The target is 6-phosphogluconolactonase from Bacteroidaceae.

Target sequence: MRLEVFPSSIEASRELILRLVEIIKEEPGKVFNIAVSGGNTPALMFDLWANEYMDITPWNRMHIYWVDERCVPPADSDSNYGMMRNLLLGLAPIPYENVFRIRGEAKPLKEAVRYSELVKKQVPFKQGWPEFDIILLGAGDDGHTSSIFPGQEDLLTSNDIYVLSTHPRNGQKRIAMTGYPILNARHVIFLITGKSKADVVEEICNSGDTGPAAYIAHHAQNVELFMDKGAALYIDDLNKKDLN

Starting nanobody, numbered sequentially along the chain: QVQLVESGGGLVQAGGSLRLSCAASGFNFRNYEMAWFRRAPGKEREFVAAISSIDGTTYYADSVKGRFTISRDHAKNTVSLQMNSLRPEDTAVYYCAAVGFDLDDPDDEEQYPYWGQGTRVTVSA

This is the structural model for those sequences.
């Protein structure tokens, strides 16, 4: 697991965009299957991407999928697709046919099956699971990732690619990528910012028992953590790249 | 690509009025959360006012509440700060700031990635 700590969420977001572009450009001509997450942290990154990095991004080689989606229409403020469309994809010269949204407005169980089958057809398999090139993750204060919450760890070992999950506190239905596809990805990259994340980042960096985000970080093959100083507040100095 | 250009600064007598403007370019035409900050000589930059991208809700620092009004003109792609009843303590460089979505804490300058160069306001006794 590689740790990258930056002075601010803005710098962490800029450096992550540059890292993604670097990964894609290292393999000329390859089409990248990329699964993304939503929330306020990626919103800043998408906004910066659209305004500062549009021209250096190889959009025609990017096939966009989602790690998870709220079961709401794309116009809803909670939609992960809707947010990314409004901030980035609606502005980018990415072919419409390269964007494969989870249909949050569809019936949740039917959509989980439909999206799983779409991924099976379009994403190459390795060792019995789809192999995404890049998976972008966040982490919740409670340790969740991919809308897989503490107490729902059986979803990390599900035989399905996507499942229905339920937010434990408000009951919101979500469609979530399960553990094995995430562990199978070539690059698993977390973007985690803000002081409210300091406890979950400490859990991720420690080797003990943990929630879903820490499980993924400990078991995925090629993990990078992009953080600001607020999120990295409790990390041992030996784990930091930039010591002050 | 994103550019914010402030204008309307100058010298004004105490009790007078001044209108600052910020021209935004390089964004699409959606509403942004826009804010004004200021830096007085020898002091740190401080929040002045903000206007929400979603519903146009306005926020003001206590020191300017009731005297300053932030507004947006979508047709001109500008945000303005109307400053009335000016005081010598309002003397500062005023900066326009923006971000493409609404912030939980619009007064937190560290959350704004886009900034103008500033316009100087001097309020004489």
């Amino acid at each position: 697991m590689r740790l990258e700590v930056f002075p601010s969420s803005i710098e962490a977001s800029r450096e992550l965009i540059l890292r993604l572009v670097e990964i894609i450009k290292e393999e000329p001509g390859k089409v990248f299957n990329i699964a993304v997450s939503g929330g306020n942290t990626p919103a800043l990154m998408f906004d910066l991407w659209a305004n500062e990095y549009m021209d250096i991004t190889p959009w025609n080689r990017m096939h966009i999928y989602w790690v998870d989606e709220r079961c709401v229409p794309p116009a809803d403020s909670d939609s992960n697709y809707g947010m990314m469309r409004n901030l980035l994809l609606g502005l980018a010269p990415i072919p419409y046919e390269n964007v494969f949204r989870i249909r949050g407005e569809a019936k949740p169980l039917k959509e989980a099956v439909r999206y799983s089958e779409l991924v099976k057809k379009q994403v190459p398999f390795k060792q019995g699971w789809p192999e995404f090139d890049i998976i972008l993750l966040g982490a919740g204060d409670d340790g969740h990732t991919s809308s897989i919450f503490p107490g729902q760890e059986d979803l990390l070992t599900s035989n399905d690619i996507y499942v229905l999950s339920t937010h434990p506190r408000n009951g919101q239905k979500r469609i979530a990528m399960t553990g094995y596809p995430i562990l199978n990805a070539r690059h698993v990259i977390f973007l985690i910012t803000g002081k409210s994340k300091a406890d979950v980042v400490e859990e991720i960096c420690n080797s003990g028992d943990t929630g879903p985000a820490a499980y993924i970080a400990h078991h995925a093959q090629n993990v990078e953590l992009f953080m600001d100083k607020g999120a990295a507040l409790y990390i041992d100095d030996l784990n930091k790249k930039d010591l002050n | 690509q994103v550019q914010l250009v402030e204008s309307g600064g100058g010298l004004v007598q105490a009790g007078g009025s001044l209108r600052l403007s910020c021209a935004a370019s390089g964004f699409n035409f959606r509403n942004y959360e826009m804010a004004w900050f200021r830096r007085a000589p020898g002091k740190e930059r401080e929040f002045v006012a903000a206007i929400s991208s979603i519903d146009g809700t306005t926020y003001y620092a206590d020191s300017v509440k009731g005297r300053f009004t932030i507004s947006r003109d979508h047709a001109k792609n500008t945000v303005s700060l109307q400053m009335n009843s000016l005081r010598p303590e309002d003397t500062a460089v005023y900066y326009c700031a923006a971000v493409g979505f609404d912030l939980d804490d619009p007064d937190d300058e560290e959350q704004y990635p886009y900034w103008g160069q500033g316009t100087r306001v001097t309020v004489s006794a």

All structures and effects described here were computed, and none was measured.

The first candidate carried F101I in the nanobody's CDR3 and was predicted to bind worse than the starting design. F101 had rested against A43 and L44 on a target helix. Isoleucine is also hydrophobic, but smaller and branched, and with it the nanobody could not be placed reliably. The starting design remained the parent, the design on which new replacements were made.

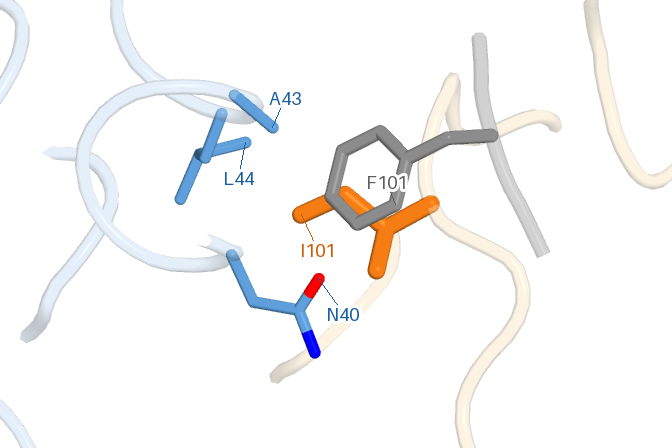
F101I laid onto the parent's pose, with the old side chain in gray, the new one in orange, and target residues N40, A43 and L44 in blue. The close-ups each come from a single predicted structure, whose polar contacts are dashed; some don't hold up in repeat predictions, and the text doesn't count them.

Y114Q, at the end of CDR3, was computed to be unfavorable. The tyrosine had lain against the target's D47, L48 and N51, with hydrogen bonds to D47 and N51. The glutamine version had no dependable pose. Glutamine can form hydrogen bonds too, so the ring's reach and broad surface may have been what was missed.

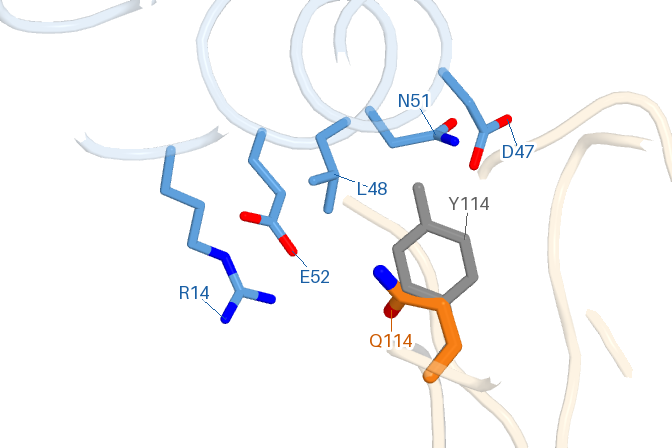
Y114Q laid onto the parent's pose, near target residues D47, L48, N51 and E52.

The nearby replacement Y112I was predicted to weaken binding. Y112 had only grazed the target's I10, and the new complex was too uncertain to interpret. So faint a contact does not explain the loss.

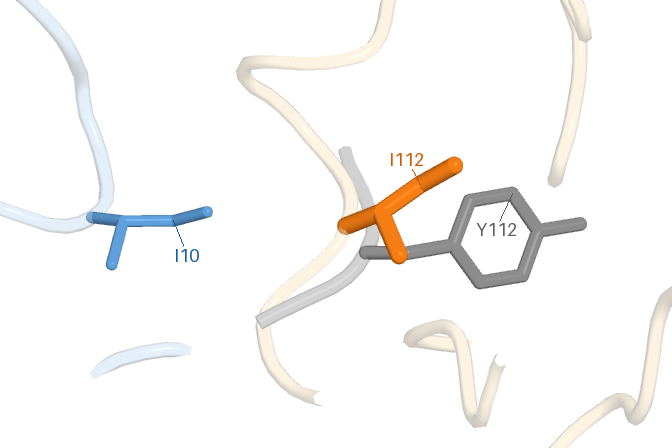
Y112I laid onto the parent's pose, beside target residue I10.

A candidate combining N28R and R30D in CDR1 with V99M and E110L in CDR3 was predicted to bind worse. In the parent, N28 leaned on the target's L91 and R30 formed a salt bridge with its D47, while V99 and E110 brushed its D47 and I10, respectively. No reliable pose emerged. Putting a negative charge near D47 was a plausible cost, but the four replacements could not be judged separately.

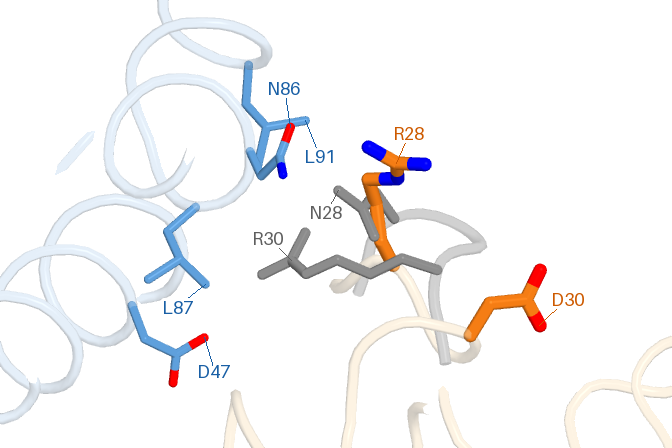
N28R and R30D laid onto the parent's pose, with target residues D47, N86, L87 and L91.

N28E, alone in CDR1, was computed to be unfavorable. It exchanged the neutral amide beside the target's L91 for a longer, negatively charged side chain, and left the binding geometry unresolved. The acidic residues on this face of the target may have repelled the glutamate.

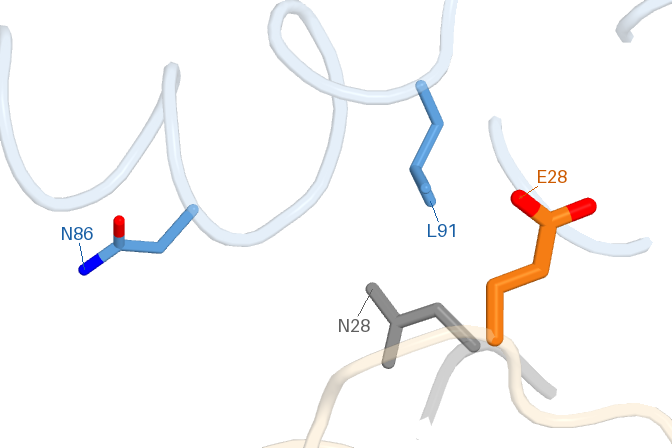
N28E with target residues N86 and L91.

At the same position, N28R was predicted to strengthen binding. Arginine kept the contact with the target's L91, reached its M54 and hydrogen-bonded to the backbone of its A50, probably helped by a long side chain tipped with hydrogen bond donors. Elsewhere, the nanobody's F29 met the target's L87, and Y114 traded contacts with the target's D47 for contacts with E52. The salt bridge from R30 to D47 disappeared, so it was apparently dispensable here. This candidate became the parent.

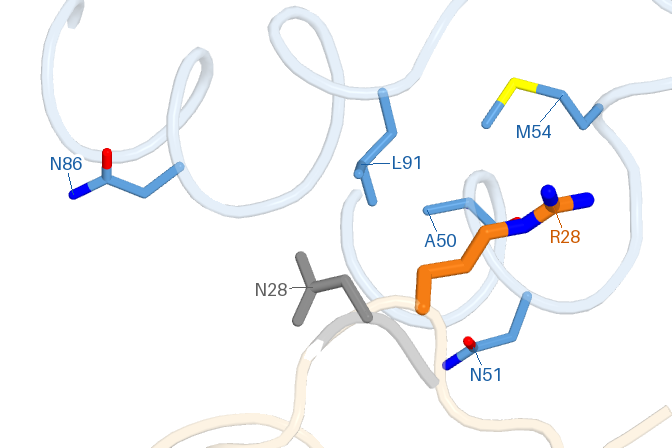
N28R among target residues A50, N51, M54 and L91.

Next door in CDR1, F29H was computed to be favorable and was carried forward. Phenylalanine had touched the target's L87 and L91, whereas histidine kept only L91, and the nanobody's F101 also lost a contact with the target's D47. A smaller, more polar ring may have suited this spot, but the contacts alone do not account for the gain.

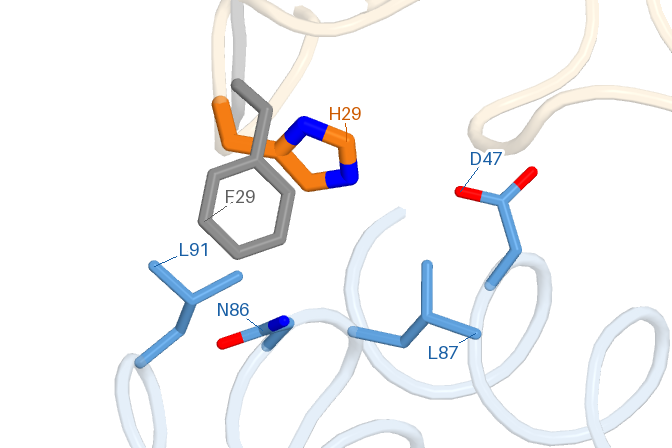
F29H with target residues D47, N86, L87 and L91.

The next candidate joined R28N in CDR1 to T57S in CDR2 and D102N and D105S in CDR3, and it was predicted to bind worse. Asparagine at 28 preserved the hydrogen bonds to the target's A50 and N51. However, it gave up the packing against A50 and M54, along with a salt bridge to the target's D55 that arginine made in this parent. The other three positions had no consistent target contact before or after, which made R28N the likeliest cause, though an unproven one.

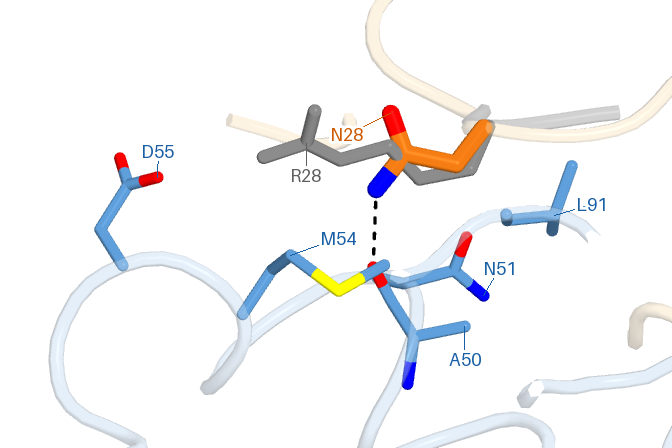
R28N with target residues A50, N51, M54 and D55.

F101S in CDR3 was predicted to weaken binding sharply. The phenylalanine by then covered a hydrophobic patch formed by the target's A43, L44 and L87. With serine there was no trustworthy pose, presumably because such a small, polar side chain could not fill the patch.

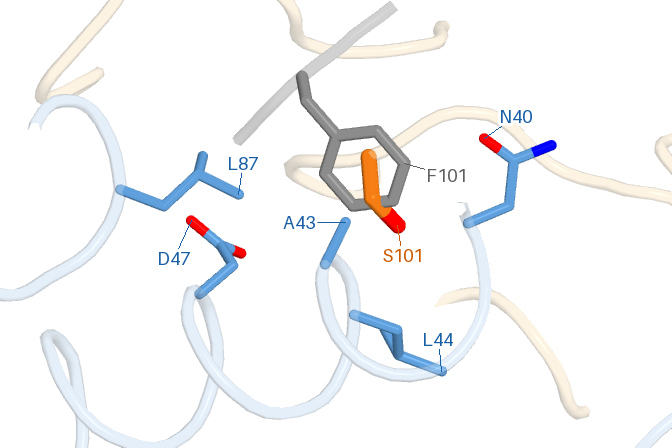
F101S facing target residues A43, L44 and L87.

One residue earlier, G100N was computed to be strongly unfavorable. The glycine's backbone had hydrogen-bonded to the target's D47, and the asparagine version could not be positioned with any certainty. Glycine allows close approaches and unusual backbone angles, either of which this loop may have needed.

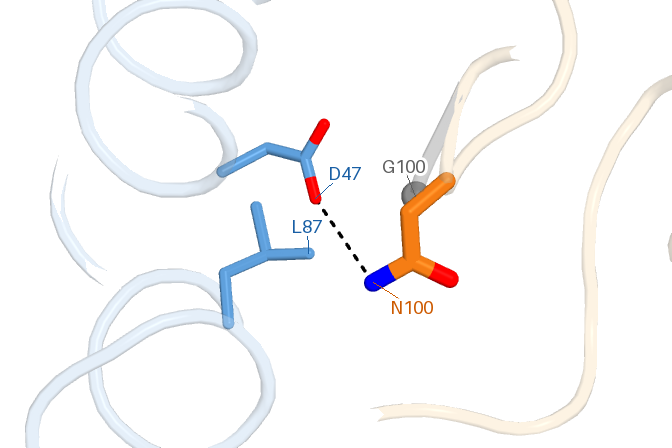
G100N with target residues D47 and L87.

Pairing F101I with Q111M, both in CDR3, gave a candidate that was predicted to bind better, and it became the parent. I101 covered the same target residues as phenylalanine had: A43, L44 and L87. M111 skimmed the target's S9 and L44, as glutamine had, and also I10. Meanwhile, the nanobody's P113 lost its packing against L44, and Y114 its packing against the target's N51. F101I alone had been unfavorable in the starting design, so the difference could have come from Q111M, the altered CDR1, or both.

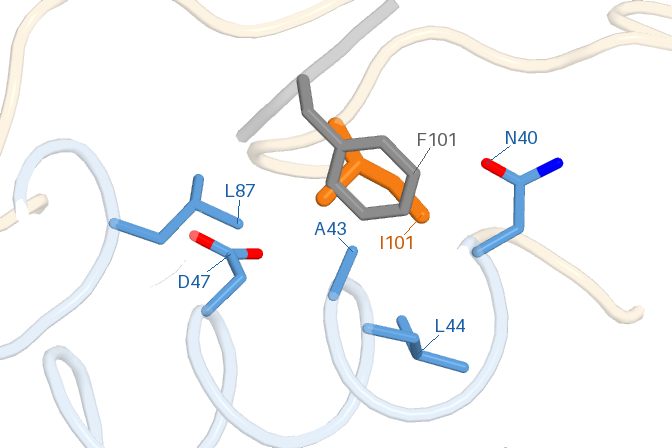
F101I facing target residues A43, L44 and L87.

With R28E in CDR1 and V99N, I101M and Y114K in CDR3, the nanobody was predicted to bind far worse. No dependable complex was obtained, but the parent's contacts suggested several costs. Glutamate reversed the charge facing the target's D55, and lysine removed the ring that had lain against and hydrogen-bonded to its E52. The other replacements changed the side chain on the hydrophobic patch and a valine that lightly touched the target's L44 and D47. None could be blamed alone.

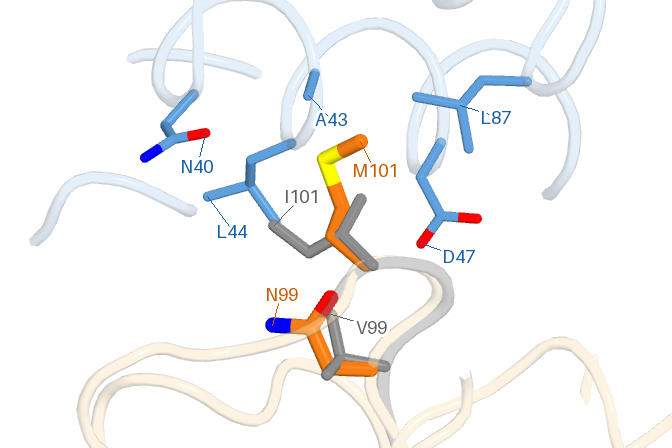
I101M and V99N laid onto the parent's pose, with target residues A43, L44, D47 and L87.

E110D in CDR3 was computed to be roughly neutral, and the parent was kept. Glutamate had brushed the target's I10, and the shorter aspartate brushed S8, S9 and I10. Keeping the same charge at the fringe of the interface seemed to change little.

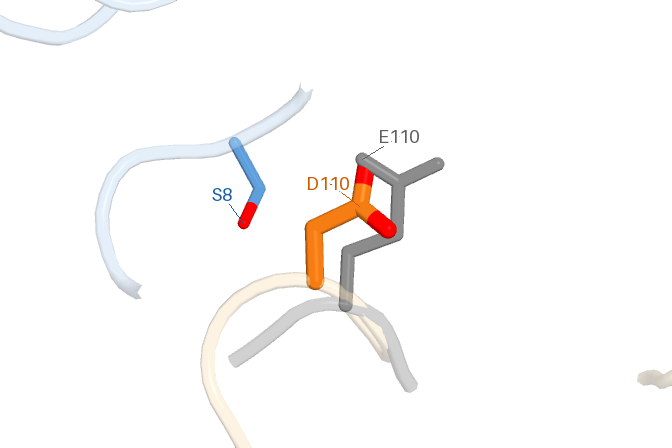
E110D beside target residue S8.

Together, the CDR3 replacements V99R and Y114R were predicted to weaken binding greatly. V99 had sat just within reach of the target's L44 and D47, and Y114 had engaged its E52. Arginines might seem a good match for those acidic neighbors, yet the candidate had no credible pose. Crowding at 99 or the loss of the ring at 114 may have outweighed any attraction.

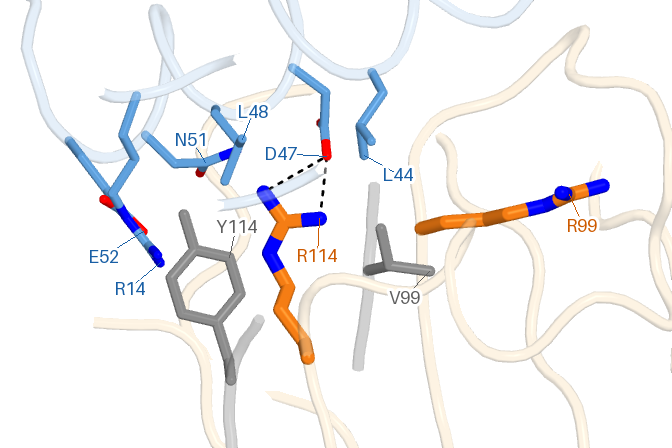
Y114R and V99R with target residues R14, L44, D47 and E52.

G100A in CDR3 was computed to be highly unfavorable. Alanine kept the backbone hydrogen bond to the target's D47 and added packing against it, while the nanobody's H29 gained contacts with D47 and L87. Those added contacts do not explain the loss. Taken with G100N, the result suggested that the loop depended on glycine's small size or backbone freedom.

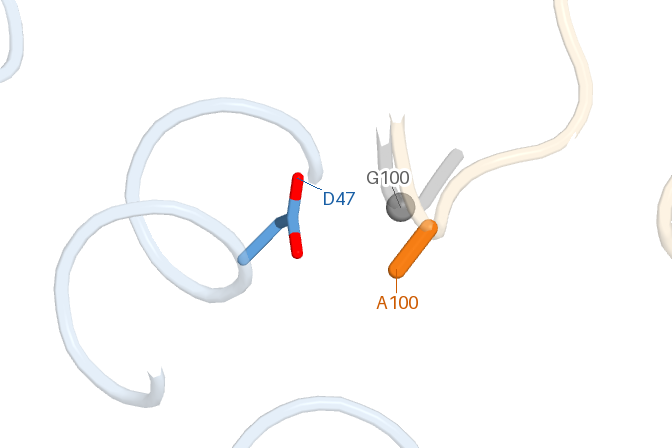
G100A beside target residue D47.

A candidate with R28T and Y32R in CDR1, S53K in CDR2 and D102N in CDR3 was predicted to bind better, and all four replacements were kept. On the target, T28 gave up M54 and the D55 salt bridge but retained the bonds to A50 and N51, added another hydrogen bond to N51, and nestled against A50 and L91. K53 came into glancing contact with the target's L87, while positions 32 and 102 still had no lasting contact. The nanobody's H29 also gained a hydrogen bond to the backbone of the target's N86, and Y114 gained packing against L48 and a hydrogen bond to N51. Threonine's fit was suggestive, but the credit belonged to the group.

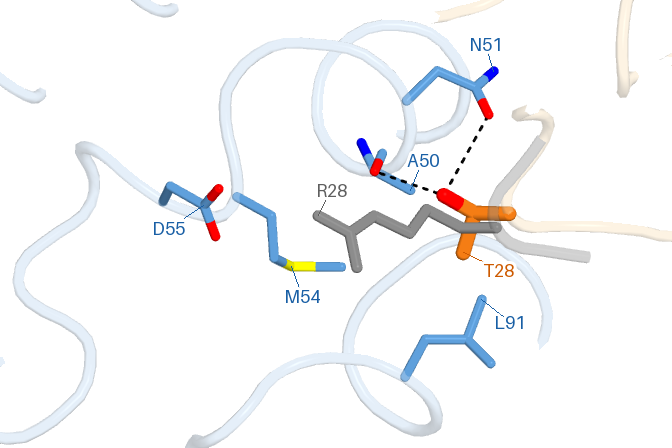
R28T among target residues A50, N51, M54, D55 and L91.

That candidate was the best design overall, with a confidently modelled interface, and it was predicted to bind far better than the starting nanobody.

Its sequence: QVQLVESGGGLVQAGGSLRLSCAASGFTHRNREMAWFRRAPGKEREFVAAISKIDGTTYYADSVKGRFTISRDHAKNTVSLQMNSLRPEDTAVYYCAAVGINLDDPDDEEMYPYWGQGTRVTVSA

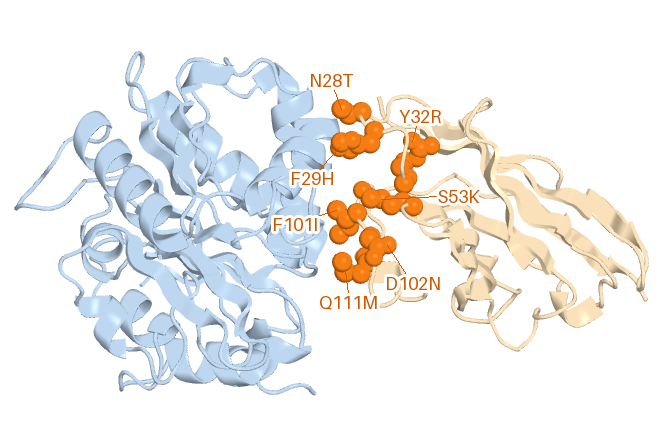
The whole final complex, with the target in pale blue, the nanobody in pale orange, and side chains that differ from the start as orange spheres.

The predictions favored a nanobody that met the target's helices with both CDR1 and CDR3, supported by framework residue V2 against the target's N51. In CDR1, they favored a residue at 28 that could both hydrogen-bond and pack around the target's A50 and N51, either arginine or, alongside its companion replacements, threonine. Histidine was preferred to phenylalanine at 29, where it ended up against the target's L87 and L91 and bonded to the backbone of N86 and L87.

In CDR3, they favored glycine at 100 beside the target's D47 and a substantial hydrophobic side chain at 101 over its A43, L44 and L87, with the choice of phenylalanine or isoleucine depending on context. Tyrosine was preferred at 114, against the target's L48, N51 and E52. P113, which was never varied, covered the target's I10 and L48. The predictions argued against an acidic residue at 28, enlarging G100, a small polar residue at 101, isoleucine at 112, and trading the ring at 114 for a flexible polar or charged side chain.